# A nanobody against a helix-turn-helix regulator

Our starting design was a nanobody set against a helix-turn-helix transcriptional regulator from Pseudomonadota, possibly a single domain of it. Every structure and binding outcome here came from computation, and none was measured.

The target: MHRLINLLTGPWTTYILWLIRSQGPQRFGQLRKHMPKISAKVLTERLRMLEEEKIIDRFQEETIPPKVTYSLTKRGKELDKILDEINKIAKKWYRG

The starting nanobody: EVQLVESGGGLVQAGGSLRLSCVASGITLSKHISAWYRQPPGNERDWVATIHKDNDYEADSVKGRFTVSRDNAKNTLYLQMNSLEPEDTATYYCWDSKRNIWGQGTLVTVSS

Predicted structure:
């Protein structure tokens, strides 16, 4: 219980998950575009945590500089109902 | 040369089913993130479903109706579309994360 709550309540973390779940595979730059106030350091840290928890996977292209794309795992998909209920409430409260 | 070629689109009645195929050449789909996108007439391209390694997932709008899969021996990505609705009418595109490559698309038209 505590480990998952700490993960999901971190700044930007749940929104990152929502973006990958709702819009499909995402590159780092695509995620930053949705969150213009996030620093690159924070986004990197959040993505690393999600990868370590096996909630997302990353694919790194062997280019210079490397291009990285993130996608949802089966474990990450288990959060679907939680993200759905958050979105429903947000739309109701903020007309969003 | 790298190519993604979609096929299996066509005209289908609401409630019907179609299976789309995407044959890849020049890349190995099982090593990458692969996805289906669709572009409804006059609209932006929307994500439909993704597969990477053992992980697959679908957009909410098609959840329970569409299933993405891959045949590694044939280097082919599939989209099984069931319970089709008129709002599923779109050009469907195969996508691979290697060099951000797209197919040319296959048109699916769902009539009421």

Residues were numbered sequentially along each chain, without an antibody scheme. The binder's I33 lay across target P25, F59, T69 and S71, with H32 and S97 also against F59, and T50 and W95 against P25. In CDR2, H52 hydrogen-bonded to target S71, N55 to the backbone of target K74, and Y57 to that of target L72. Framework W47 covered target R21 through G24.

Each candidate carried changes to the best binder so far, which we called the template.

## The strand face

We began with H32N and K53R, and against the starting design the prediction came out better. N32 still rested on target F59, while R53 formed a salt bridge with target D57, which the lysine had only grazed. Arginine's broad charged tip plausibly suited that carboxylate, though neither change was tested alone. Both entered the template.

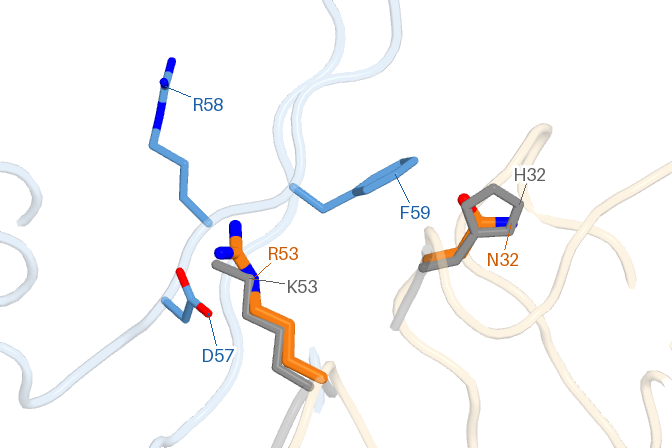
K53R and H32N near target D57 and F59, with old side chains gray, new ones orange and target residues blue. These views use one predicted model apiece and draw its polar contacts as dashes; the discussion ignores those that don't recur across predictions.

The H52Y, S97T candidate underperformed the template in predicted binding. Y52 lay against target D57 and F59 but lacked the histidine's hydrogen bond to target S71. T97 added contact with target T69, and binder N55 bonded to target D57, apparently without making up the loss.

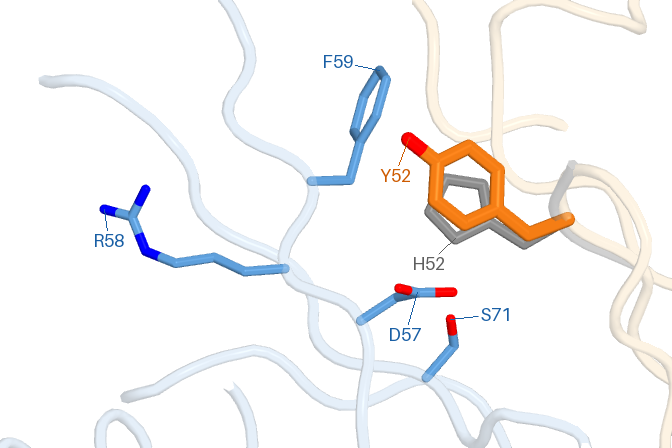
H52Y beside target D57, F59 and S71.

## CDR2 and the surrounding loops

Given K31Y, R53Y, N55D and R99K, the binder was expected to bind far worse. No reliable pose emerged, so we could reason only from the template. Its salt bridge from R53 to target D57 could no longer form, and an acid replaced the amide bonded to target K74's backbone.

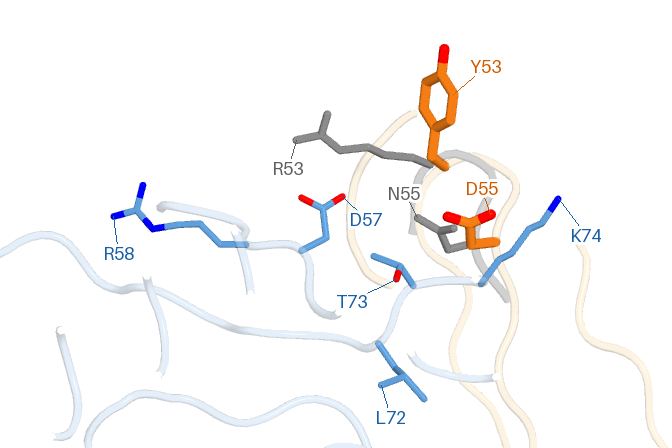
N55D and R53Y laid onto the template's pose, near target D57, L72, T73 and K74.

For D54E, D56M, E58A and N100S, the prediction was far worse than the template's, and the binder could not be placed with confidence. Alanine could not keep E58's salt bridge to target K77, and serine shortened the side chain touching target R27. Either might have mattered.

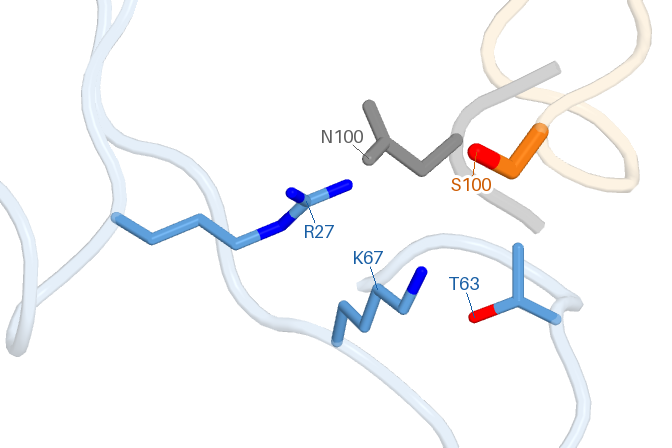
N100S near target R27, T63 and K67.

The N55Y, Y57R candidate also fell far below the template in modelled binding, with an uncertain pose. Both original residues had hydrogen-bonded to the target's backbone. Arginine may also have been unwelcome where the tyrosine had leaned on the positively charged target K77.

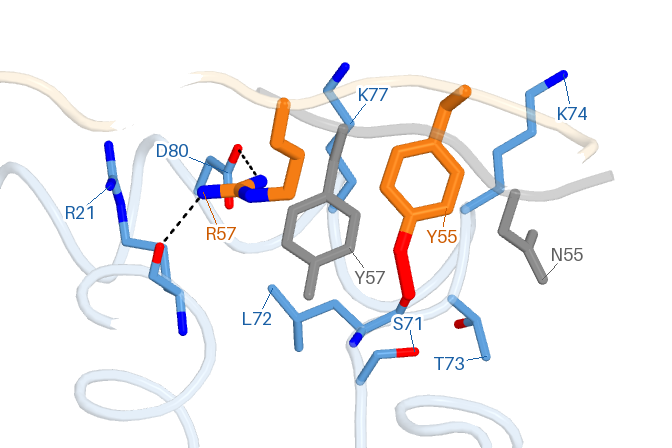
Y57R and N55Y near target L72, T73, K74 and K77.

With K31P, R53V, Y57A and R99G, the binder was predicted to bind worse. V53 touched target F59 but gave up the salt bridge to target D57. A57 lost the tyrosine's hold on target L72, and G99 lost a backbone bond to target E61. New bonds from binder S30 and N32 to that glutamate did not appear to compensate.

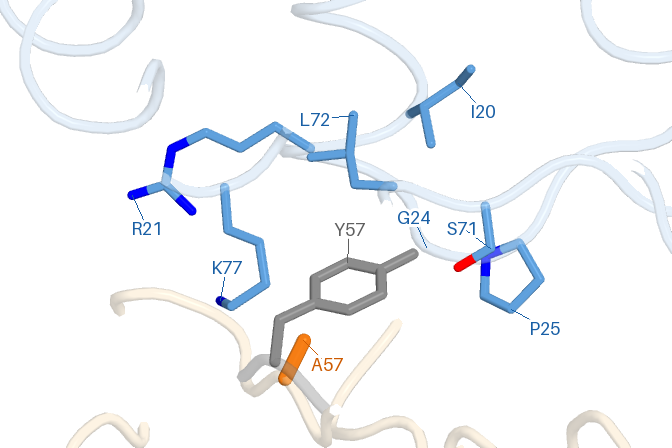
Y57A beside target L72 and K77.

Next came H52Y with R99K, and the computed result was worse than the template's. K99 kept the backbone bond to target E61, while Y52 again lost the bond to target S71. Two setbacks with different partners made this tyrosine the likely cause.

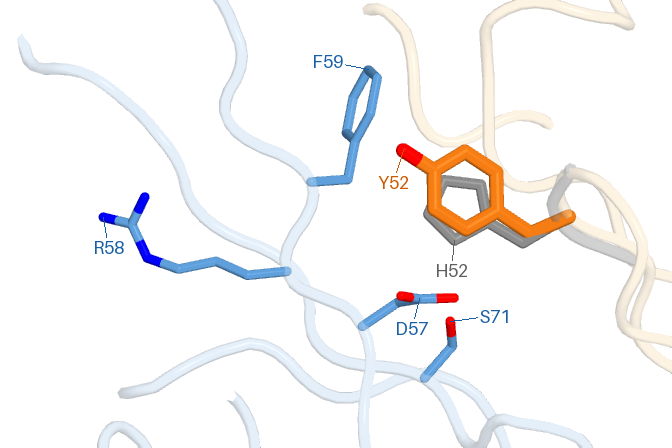
H52Y among target D57, R58, F59 and S71.

## The P25 patch and the L72 backbone

The candidate with I33R, T50V, D54E and K98R trailed the template by a wide margin in predicted binding, and its placement was unreliable. I33 had occupied a largely nonpolar spot between target P25 and F59. Burying a charge there was probably costly, although the other changes could have contributed.

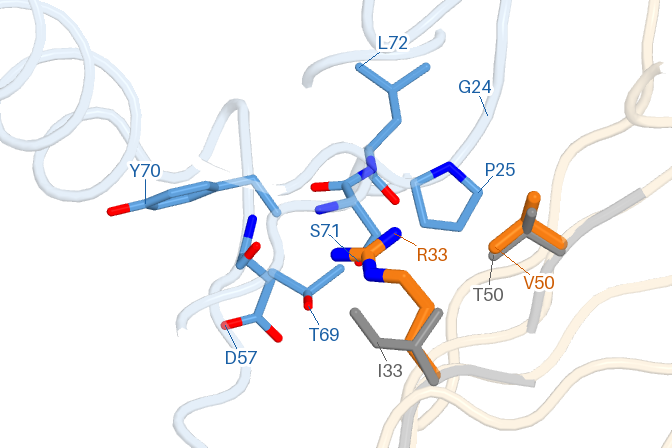
I33R and T50V laid onto the template's pose, near target P25, T69 and S71.

Given R53Q and Y57K, the binder was likely to bind far worse, according to a prediction that offered no dependable pose. Glutamine removed the charge paired with target D57, and lysine replaced the ring against target L72 with a positive charge near target K77.

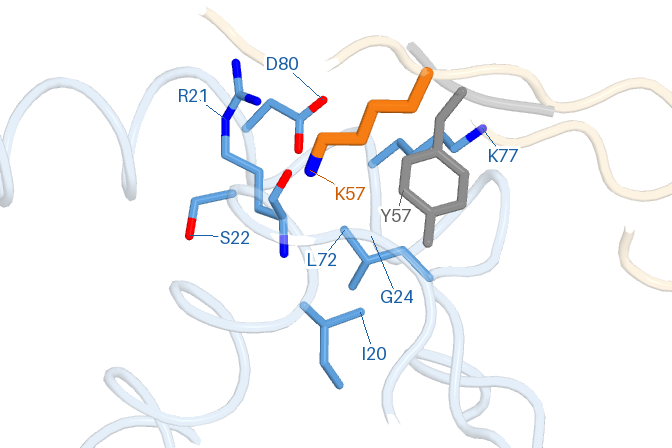
Y57K near target R21, L72 and K77.

For Y57W and W95L, the modelled outcome was far worse than the template's. W57 kept the backbone bond to target L72 and reached target P25, but L95 lost hold of that proline. The pose shifted, and binder I33 left target P25 and S71. Keeping the L72 bond was apparently not enough once the central packing was disturbed.

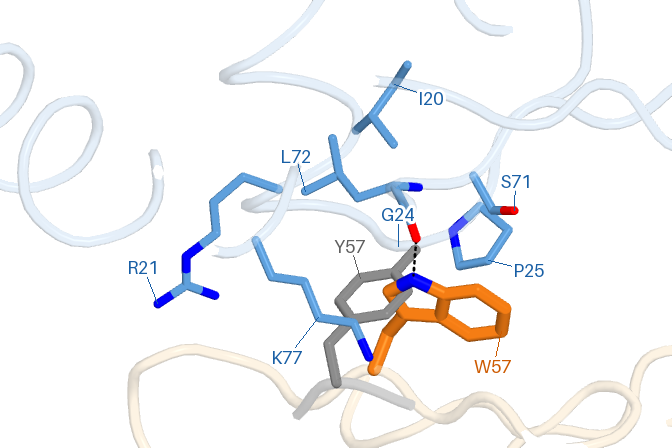
Y57W beside target P25, S71, L72 and K77.

The I33R, T50D candidate fell far short of the template in predicted binding, without a trustworthy pose. Both positions had touched target P25, and both now carried charges that a proline ring could not balance. This strengthened the suspicion about R33 without isolating it.

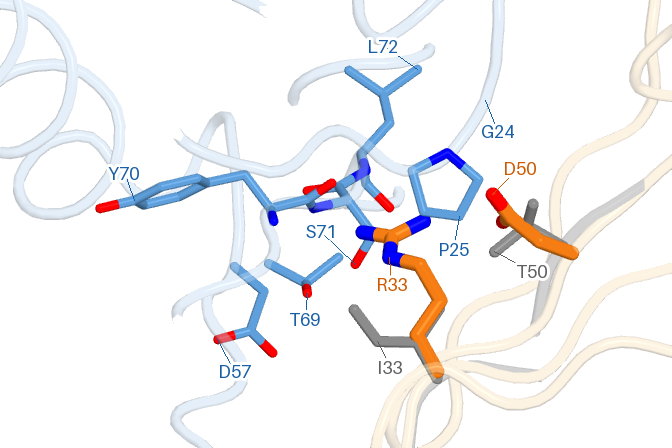
I33R and T50D laid onto the template's pose, near target G24, P25 and T69.

With D56R and Y57H, we obtained a prediction of weaker binding. R56 only brushed target K77, as the aspartate had. H57 lay against target R21, L72 and K77 but made no backbone bond to L72, perhaps because it lacked the tyrosine's reach.

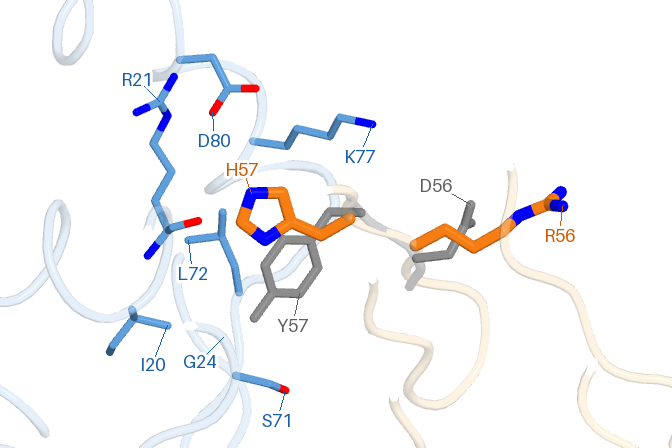
Y57H and D56R near target R21, L72 and K77.

For I33L and D56N, the computed result was about level with the template's, so the template stayed. L33 still covered target P25, F59 and S71, though not T69, and N56 made a backbone hydrogen bond with target K77. Neighboring contacts were both gained and lost. Leucine, nonpolar and the same size as isoleucine, seemed tolerated.

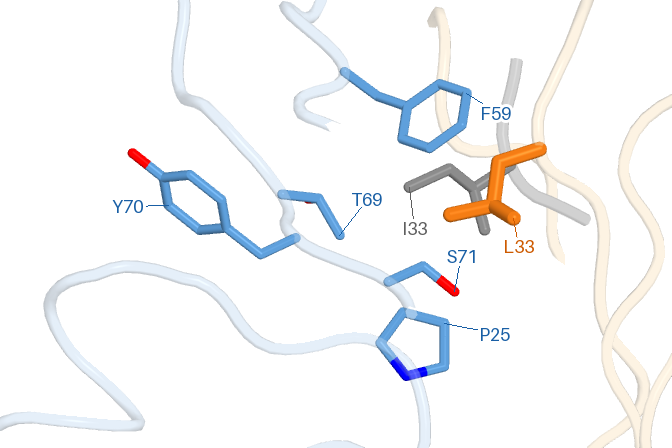
I33L among target P25, F59, T69 and S71.

The D56E, Y57D candidate underperformed the template in modelled binding. E56 found no lasting partner. The new aspartate at binder position 57 formed a salt bridge with target K77, but it sat near the like-charged target D80 and lost target L72. The ion pair seemed a poor trade for the ring and its hydrogen bond.

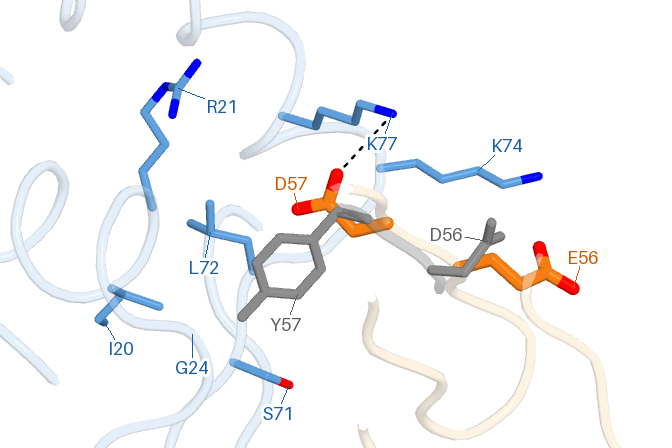
Y57D and D56E near target L72, K74 and K77.

Given I33V, Y57V, S97T and N100I, the binder was expected to bind worse. The smaller V33 no longer reached target T69 or S71, V57 lost target L72, and I100 let go of target R27. T97 gained target T69 and a backbone bond with R27, which apparently did not offset the thinner packing elsewhere.

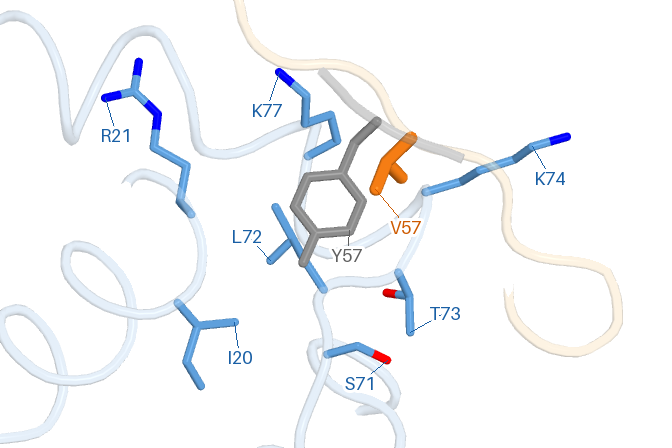
Y57V near target L72, T73, K74 and K77.

## The charged rim and F59

For H52R and N100D, the prediction was better than the template's. R52 gave up the bond to target S71 but formed a salt bridge with target D57, something Y52 could not offer. D100 turned a simple contact with target R27 into another salt bridge. Binder D54 paired with target K74, while binder E58 lost target K77. Matching charges probably helped, and both changes were kept.

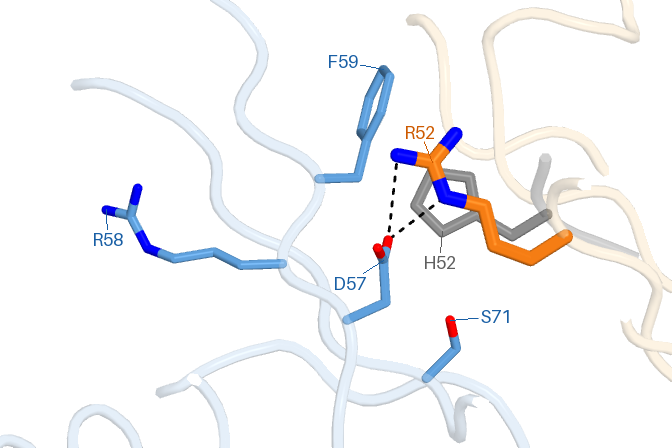
H52R beside target D57, F59 and S71.

The candidate with I33L, S34T, S97A and K98R outperformed that new template in predicted binding and replaced it. L33 and A97 preserved their predecessors' contacts, and T34 stayed off the target. Where the lysine had merely skimmed the surface, R98 lay against target F59 and held target E62 through a salt bridge and a bond between backbones. That was the likeliest gain, although R98 was never tested alone, and binder R99 lost its bond to target E61.

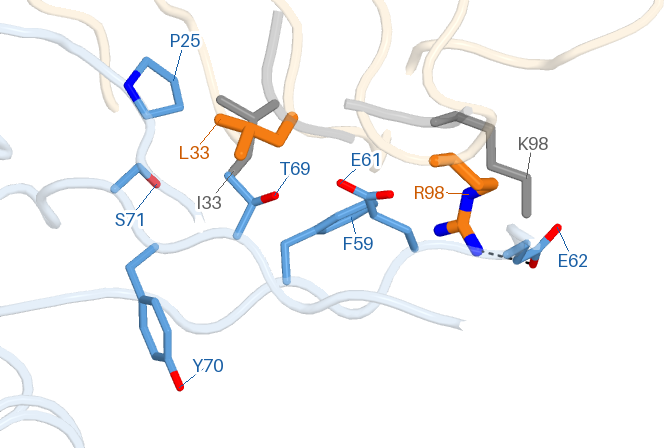
I33L and K98R near target P25, F59, E61 and E62.

With N32F and D56K, the binder was predicted to bind far worse. F32 touched target F59 just as the asparagine had. K56 lost the aspartate's backbone bond with target K77 and brought a positive charge near it. Repulsion was possible, but the contacts did not explain so large a drop.

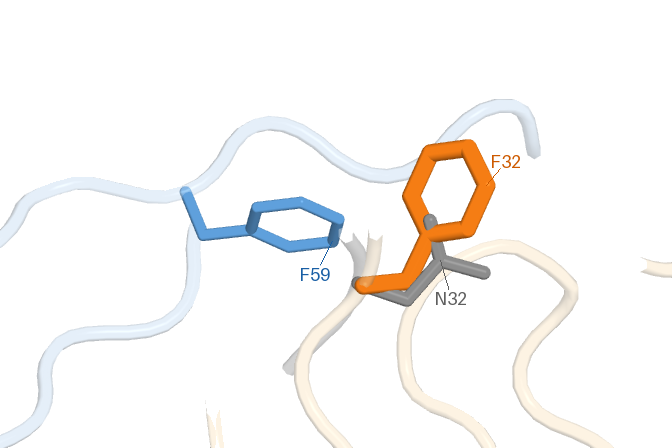
N32F beside target F59.

## What the target asked of a binder

The best design carried H32N, I33L, S34T, H52R, K53R, S97A, K98R and N100D. It was predicted to bind far better than the start, with a confidently modelled interface.

Its sequence: EVQLVESGGGLVQAGGSLRLSCVASGITLSKNLTAWYRQPPGNERDWVATIRRDNDYEADSVKGRFTVSRDNAKNTLYLQMNSLEPEDTATYYCWDARRDIWGQGTLVTVSS

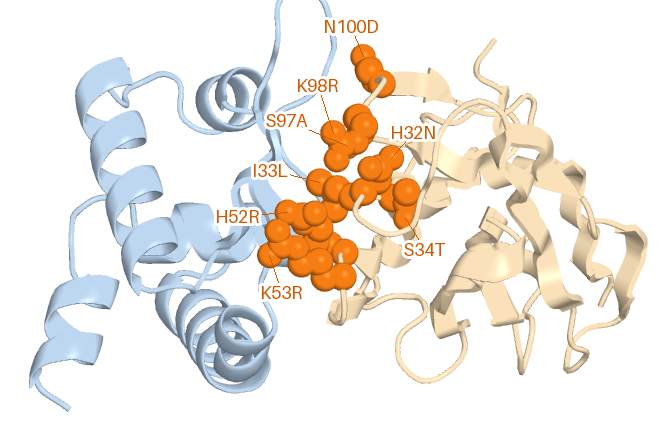
The final complex, with the target pale blue, the binder pale orange and side chains that differ from the start as orange spheres.

The predictions favored a nonpolar center over target P25 and F59, with leucine or isoleucine at binder position 33, supported by W47, T50, W95 and a small residue at 97. They also favored keeping binder N55 and Y57 bonded to the target's backbone around L72. Every candidate that replaced Y57 lost ground, though always alongside other changes.

At the rim, they favored complementary charges: binder R52 against target D57, R98 against target E62, and D100 against target R27. Binder R53 was retained too, although its early salt bridge was not among the final contacts.

They argued against charges on the P25 patch, tyrosine at binder position 52 and, more tentatively, a smaller side chain at 95 or a positive one at 56 or 57, beside target K77.